# Side-chain swaps in a minibinder against Protogenin

The target was a fibronectin type-III domain of human Protogenin.

Target sequence: PLRPPEISLTSRSPTDILISWLPIPAKYRRGQVVLYRLSFRLSTENSIQVLELPGTTHEYLLEGLKPDSVYLVRITAATRVGLGESSVWTSHRTPKA

Starting binder: SVEETLRRFRARLPYITNNLGDEEAYHELRRILAEIERGERRLRRLGASGRYFTPQEYEDLAEDFRQIREFAESQLALRAESRAEARAAAAQ

This is the structural model for those sequences.
């Protein structure tokens, strides 16, 4: 089964998060990742936002976020046979404005 | 082995990069980057011999090292930018 990517979260400003991840090992990618599903939410809210990104993506800048707030982020790789396992939710606090 | 080296890096890097404000994590990342570079050289030597890898195995491992190196380098760059911004802000 496809192992979920592990992610790193960094803010460049109080209102963004740069999400970066290591691609899975090439030998496991011969089933070809067709897309990544990026999910995120504010820790104090239940609403989850979802984006789909090209399978060649290894980073994404999430903008328009609240300053000084904790966000939860996870990523899932999808192949032509379906979604793989999701990563664990990773938390990140945006800087103060 | 080369594969075990890659497994160790994959296991270590996410924690390190999520904690780059810590000086210990920063130094570990720099050590890992040097190990990645040494691993790339080892992979090229073993690959040139023809004794250890099929062509597909070699290409997969080479791609894996390249991707880990690029990830580590991008994380170092982000830390350097963050520190420069913090110094500029403190000076104001």
């Amino acid at each position: 089964p496809l192992r979920p990517p592990e992610i790193s979260l960094t803010s460049r400003s109080p209102t963004d998060i740069l999400i970066s991840w290591l691609p899975i090992p090439a030998k496991y990618r011969r089933g070809q990742v067709v897309l990544y599903r990026l999910s995120f939410r504010l820790s104090t809210e239940n609403s989850i936002q979802v984006l789909e990104l090209p399978g060649t993506t290894h980073e994404y800048l999430l903008e328009g976020l609240k300053p000084d707030s904790v966000y939860l982020v996870r990523i899932t790789a999808a192949t032509r046979v379906g979604l793989g396992e999701s990563s664990v939710w990773t938390s990140h606090r945006t800087p103060k404005a | 082995s080369v594969e075990e080296t890659l497994r160790r890096f994959r296991a270590r890097l996410p924690y390190i990069t999520n904690n780059l404000g810590d000086e210990e994590a920063y130094h570990e990342l720099r050590r890992i980057l040097a190990e990645i570079e040494r691993g790339e050289r080892r992979l090229r030597r073993l690959g040139a011999s023809g004794r250890y890898f099929t062509p597909q195995e070699y290409e997969d491992l080479a791609e894996d090292f390249r991707q880990i190196r690029e990830f580590a380098e991008s994380q170092l760059a982000l830390r350097a930018e963050s520190r420069a911004e913090a110094r500029a802000a403190a000076a104001q």

All structures were modelled, and each swap's effect was inferred from those predictions rather than measured.

## Helix 3 and a binder loop

The first mutant, D64I, changed a helix 3 aspartate that lay against target Pro25 and Ala26, hydrogen-bonded to the Ala26 backbone and formed a salt bridge with target Arg29. It was predicted to bind far more weakly than the starting design, which remained the template, the best design so far. No reliable complex emerged, probably because isoleucine can neither accept a hydrogen bond through its side chain nor pair with arginine.

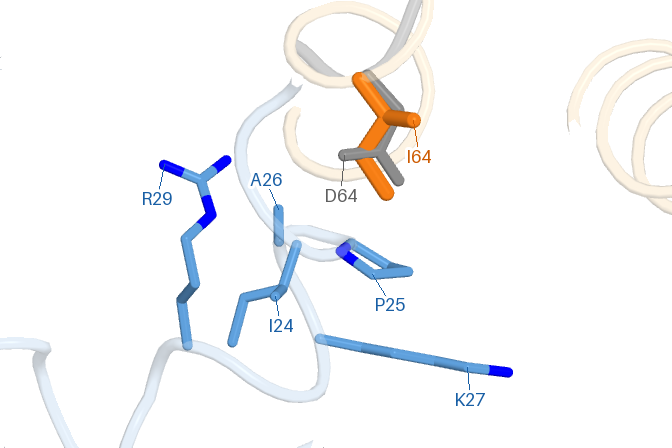
D64I laid onto the earlier pose, with the old side chain gray, the new one orange and target residues, including Pro25, Ala26 and Arg29, blue. In every panel, a dashed line is a polar contact in that particular model; the text counts only contacts that most of the models share.

G21D altered a binder loop residue with no lasting target contact. It ranked about the same and was not kept. The aspartate found no steady partner either, which likely explained the indifference.

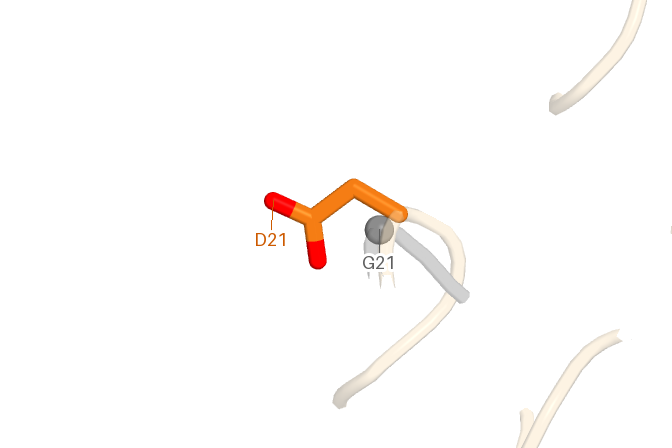
G21D, with the old binder laid onto the new pose and no target residue near enough to draw.

S74R replaced a helix 3 serine that also lacked a steady contact. Predicted affinity rose, and this mutant became the template. Arg74 formed a salt bridge with target Glu59, while binder Glu81 gained one with target Arg12. These pairs apparently outweighed the repulsion between Arg74 and the nearby Arg12.

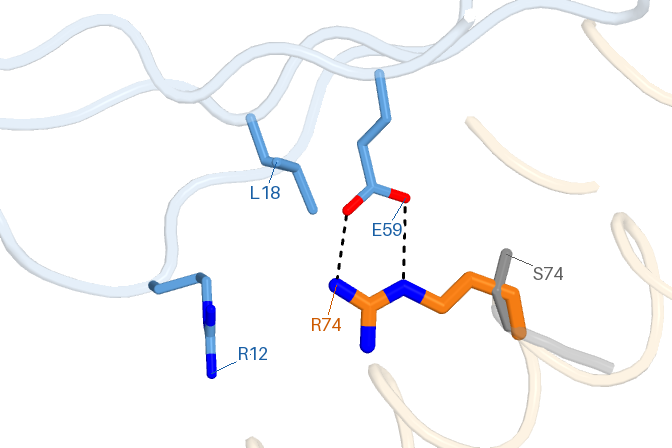
S74R beside target Arg12, Leu18 and Glu59.

## Around target Glu6 and the Pro23 to Arg30 stretch

In P14D/D60A, the helix 1 proline had rested on target Glu6, while the helix 3 aspartate had touched target Ala26 and Lys27 and paired with Arg30. The mutant ranked far worse. Asp14 put a negative charge beside Glu6, and Ala60 only grazed Ala26. Hydrogen bonds to target Ser8, Leu9 and Arg29 also disappeared. Repulsion, lost contacts or both could have been responsible.

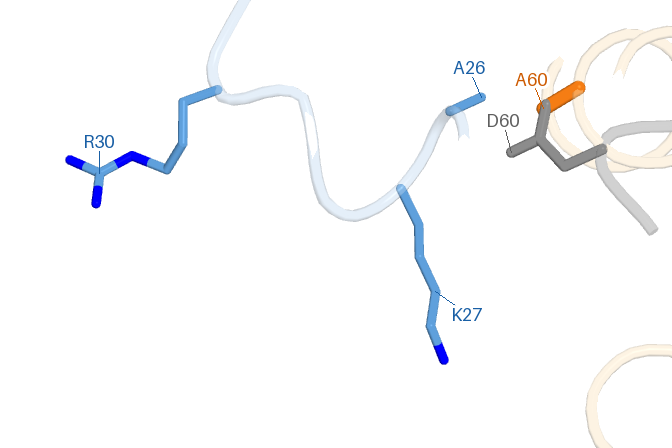
D60A with target Ala26, Lys27 and Arg30.

D64Y revisited binder Asp64, which in this template touched target Pro25 and bonded to the Ala26 backbone. Predicted affinity fell sharply. The binder could not be placed with confidence, suggesting that tyrosine's hydroxyl, carried on a bulky ring, could not stand in for a compact carboxylate.

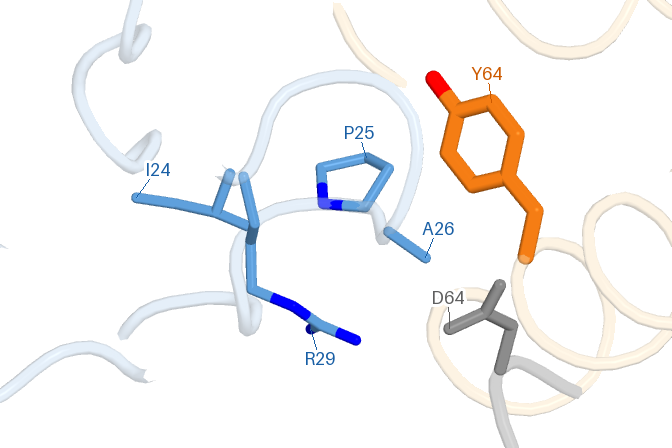
D64Y near target Ile24, Pro25, Ala26 and Arg29.

E3D/R74D changed two salt-bridging residues, Glu3 opposite target Lys27 and Arg74 opposite target Glu59. This mutant was predicted to bind far worse, and its docking was uncertain. Shortening one side chain and reversing the other's charge may have broken both bridges, but this mutant alone could not separate the effects.

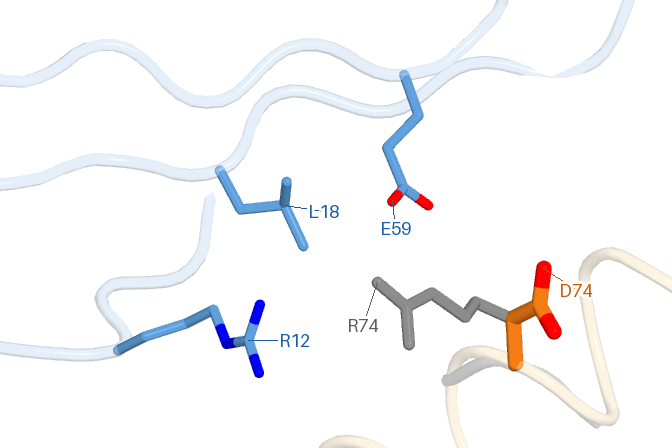
R74D laid onto the earlier pose, with target Arg12, Leu18 and Glu59.

Q67M replaced a helix 3 glutamine that touched target Pro23 and hydrogen-bonded to target Arg29. Predicted affinity was essentially unchanged, so the template stayed. Methionine kept the Pro23 contact and reached target His58, perhaps trading the hydrogen bond for packing of similar value.

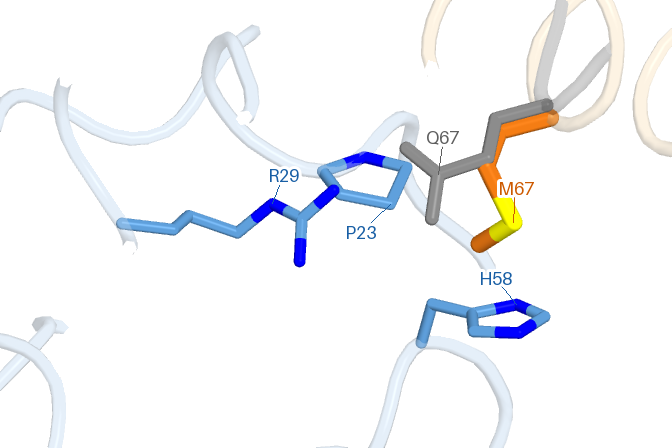
Q67M among target Pro23, Arg29 and His58.

A11Y/D64W combined a swap at helix 1 Ala11, which had no steady partner, with another at the aspartate facing target Pro25 and Ala26. It ranked far worse and yielded no dependable binding geometry. The earlier Asp64 mutants made tryptophan the likelier cause, although Tyr11 was never tested alone.

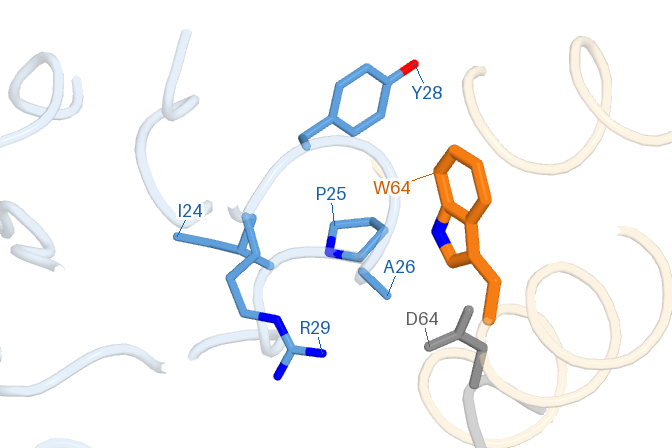
D64W with target Pro25, Ala26, Tyr28 and Arg29.

D64L put leucine in place of that same backbone-bonding aspartate. The mutant was predicted to bind much more weakly, again without a trustworthy complex. Aliphatic and aromatic replacements had fared alike, pointing to a need for a small hydrogen-bond acceptor. Aspartate generally suits the exposed backbone NH groups at the start of a helix, where target Ala26 sat.

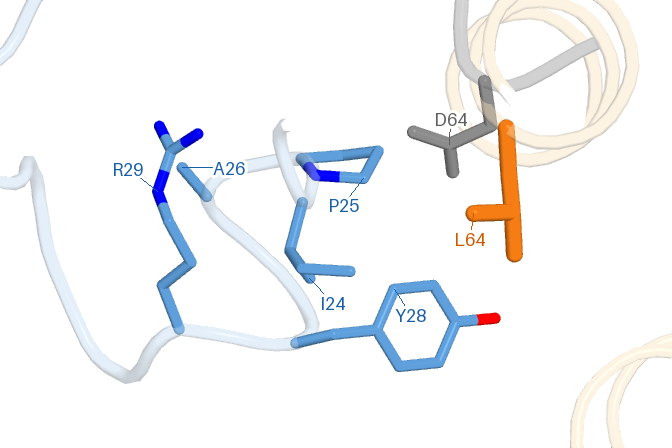
D64L alongside target Pro25, Ala26, Tyr28 and Arg29.

R10H changed a helix 1 arginine that lay across target Leu22 and Pro25 and hydrogen-bonded to the Pro23 backbone. Predicted affinity fell. Histidine preserved the packing but lost the bond, plausibly because it was too short to reach the carbonyl.

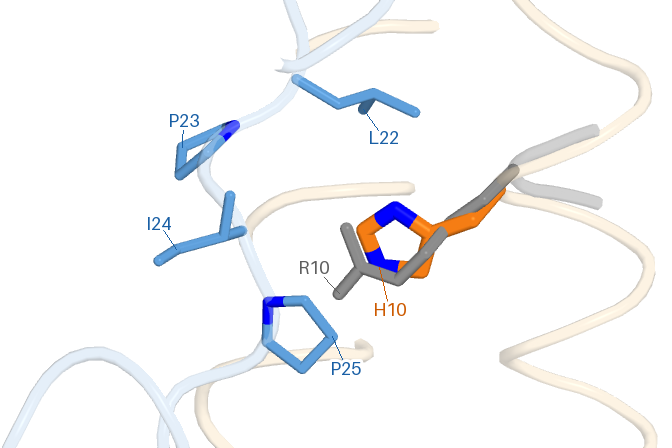
R10H with target Leu22, Pro23 and Pro25.

## The target's strands and neighboring loops

R74D, this time alone, reversed the charge of the arginine paired with target Glu59. It ranked worse. Asp74 made no persistent contact, and binder Gln75 lost its hydrogen bond to target Ser20. Like the original serine, aspartate lacked the reach and charge to engage Glu59. The drop was smaller than for E3D/R74D, suggesting that E3D had added to that loss.

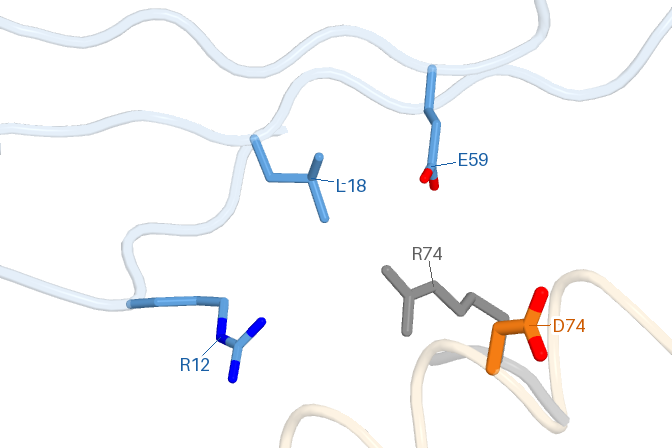
R74D near target Arg12, Leu18 and Glu59.

N18S/Q67D altered helix 1 Asn18, which touched target Ser8 and bonded to the backbone of Ile7 and Leu9, along with Gln67, the partner of target Pro23 and Arg29. The mutant was predicted to bind more tightly and became the template. Asp67 stayed against Pro23 and formed a salt bridge with Arg29, whereas Ser18 had no steady contact. Binder Thr17 moved its hydrogen bond from Ser8 to the Ile7 backbone, binder Gln75 bonded to Ser8, and binder Leu13 left target Leu22. The new charge pair may have offset the loss of the asparagine, though neither swap was tested alone.

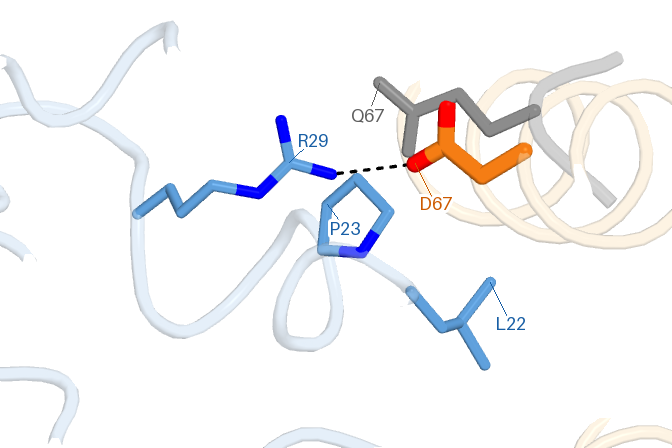
Q67D beside target Leu22, Pro23 and Arg29.

P14I/S18N replaced the proline resting on target Glu6 and returned the unengaged Ser18 to asparagine. Predicted affinity rose substantially, and both swaps entered the template. Ile14 touched target Leu22 as well as Glu6, and Asn18 regained its bonds to the target backbone at Ile7 and Leu9. Binder Thr17 switched back to target Ser8, while binder Asp60 lost its bridge to target Arg30. Isoleucine offers more nonpolar surface and suits a helix better than proline, but the restored hydrogen bonds could have mattered as much.

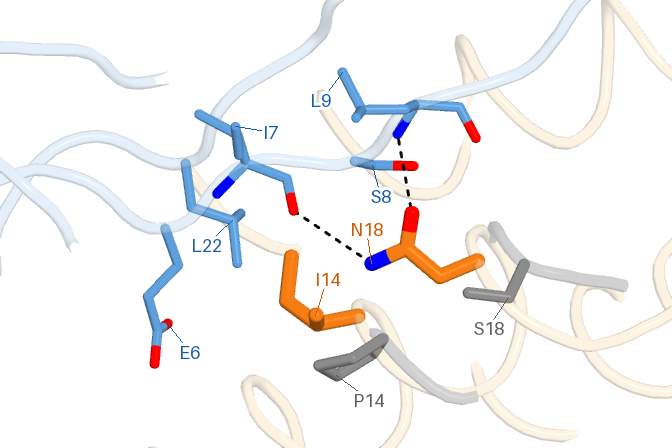
P14I/S18N, with the old binder laid onto the new pose, near target Glu6, Ile7, Ser8, Leu9 and Leu22.

T17S/N18L changed the helix 1 pair that bonded to target Ser8 and the Ile7 and Leu9 backbone. It was predicted to bind far worse. Ser17 kept the Ser8 bond, but Leu18 merely leaned on target Ser8 and Thr90. Elsewhere, binder Asp67 regained a bridge to target Arg29, and binder Gln75 lost its bond to target Ser20. The missing asparagine amide, which can both donate to and accept from a strand's backbone, was the likeliest cause, though T17S may have contributed.

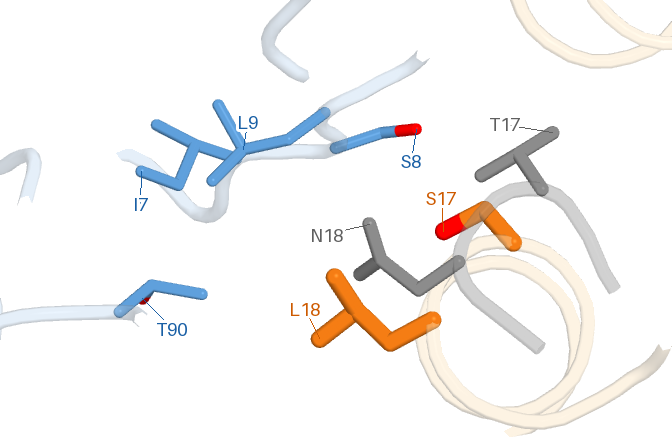
T17S/N18L with target Ile7, Ser8, Leu9 and Thr90.

## The patch around target Leu22

In R10M/F71L, the arginine had contacted target Leu22, Pro25 and the Pro23 backbone, and the helix 3 phenylalanine had covered target Ser20, Trp21 and Leu22. The mutant ranked far worse, with no convincing bound arrangement. Methionine cannot supply the hydrogen bond that histidine had also lost, and leucine covers less surface than phenylalanine, so both swaps may have hurt.

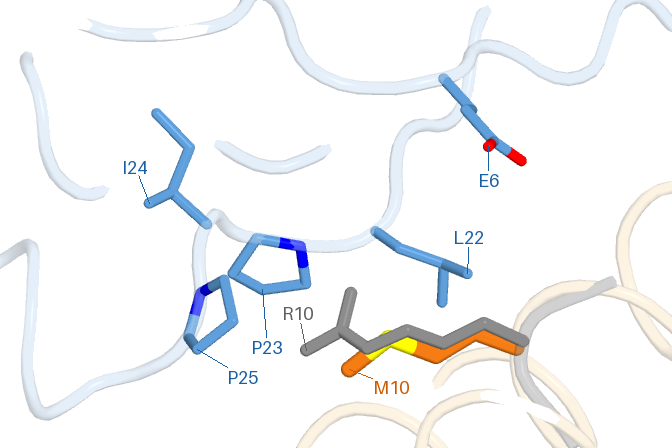
R10M near target Glu6, Leu22, Pro23 and Pro25.

I68F enlarged a helix 3 residue that sat against target Leu22. It was predicted to bind more weakly and was not kept. Phe68 still touched Leu22, and binder Leu13, Asp60 and Glu63 gained contacts with target Leu22, Lys27 and Ala26, respectively. However, binder Arg10 and Asp64 both came off target Pro25, suggesting that the larger ring shifted the fit.

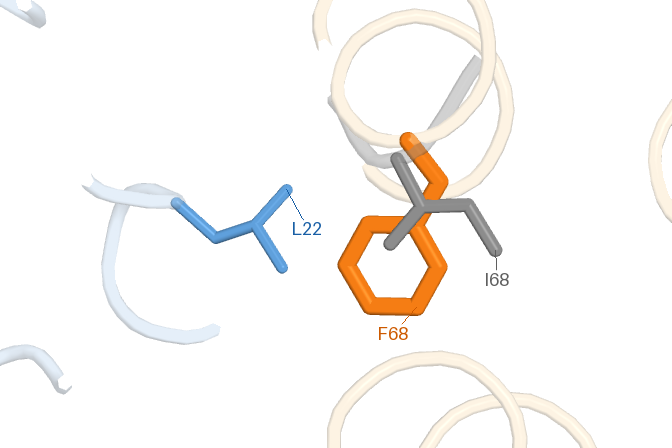
I68F against target Leu22.

## What the target wants from a binder

The best design carried P14I/Q67D/S74R and ranked far better than the start.

Its sequence: SVEETLRRFRARLIYITNNLGDEEAYHELRRILAEIERGERRLRRLGASGRYFTPQEYEDLAEDFRDIREFAERQLALRAESRAEARAAAAQ

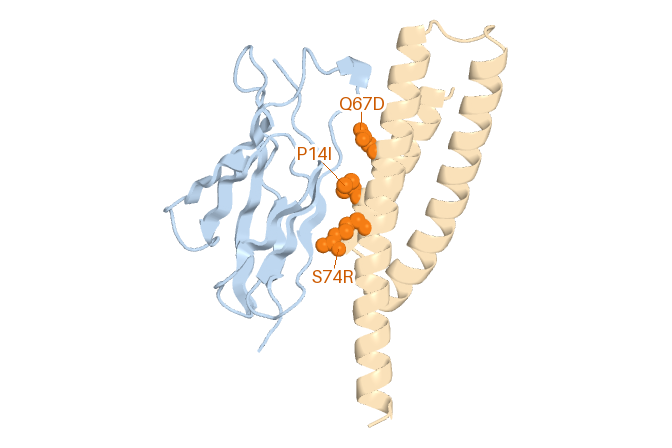
The whole final complex, with the target pale blue, the binder pale orange and side chains that differ from the start as orange spheres.

The predictions favored binder side chains that hydrogen-bond to the target's backbone: Asp64 at Ala26, Arg10 at Pro23 and probably Asn18 at Ile7 and Leu9. Around target Leu22, they favored close nonpolar packing from binder Ile14, Ile68 and Phe71, although only position 68 was tested alone.

They also favored a long, positive side chain at binder position 74, facing target Glu59. Position 67 was more tolerant, accepting glutamine, methionine or aspartate. In the final model Asp67 only touched target Pro23, and binder Glu63 paired with target Arg29.

The predictions disfavored hydrophobic or aromatic residues at binder position 64, histidine at 10, phenylalanine at 68 and aspartate at 74. On the weaker evidence of paired swaps, they also argued against an acid at 14 beside target Glu6, leucine at 18 and shortening binder Glu3.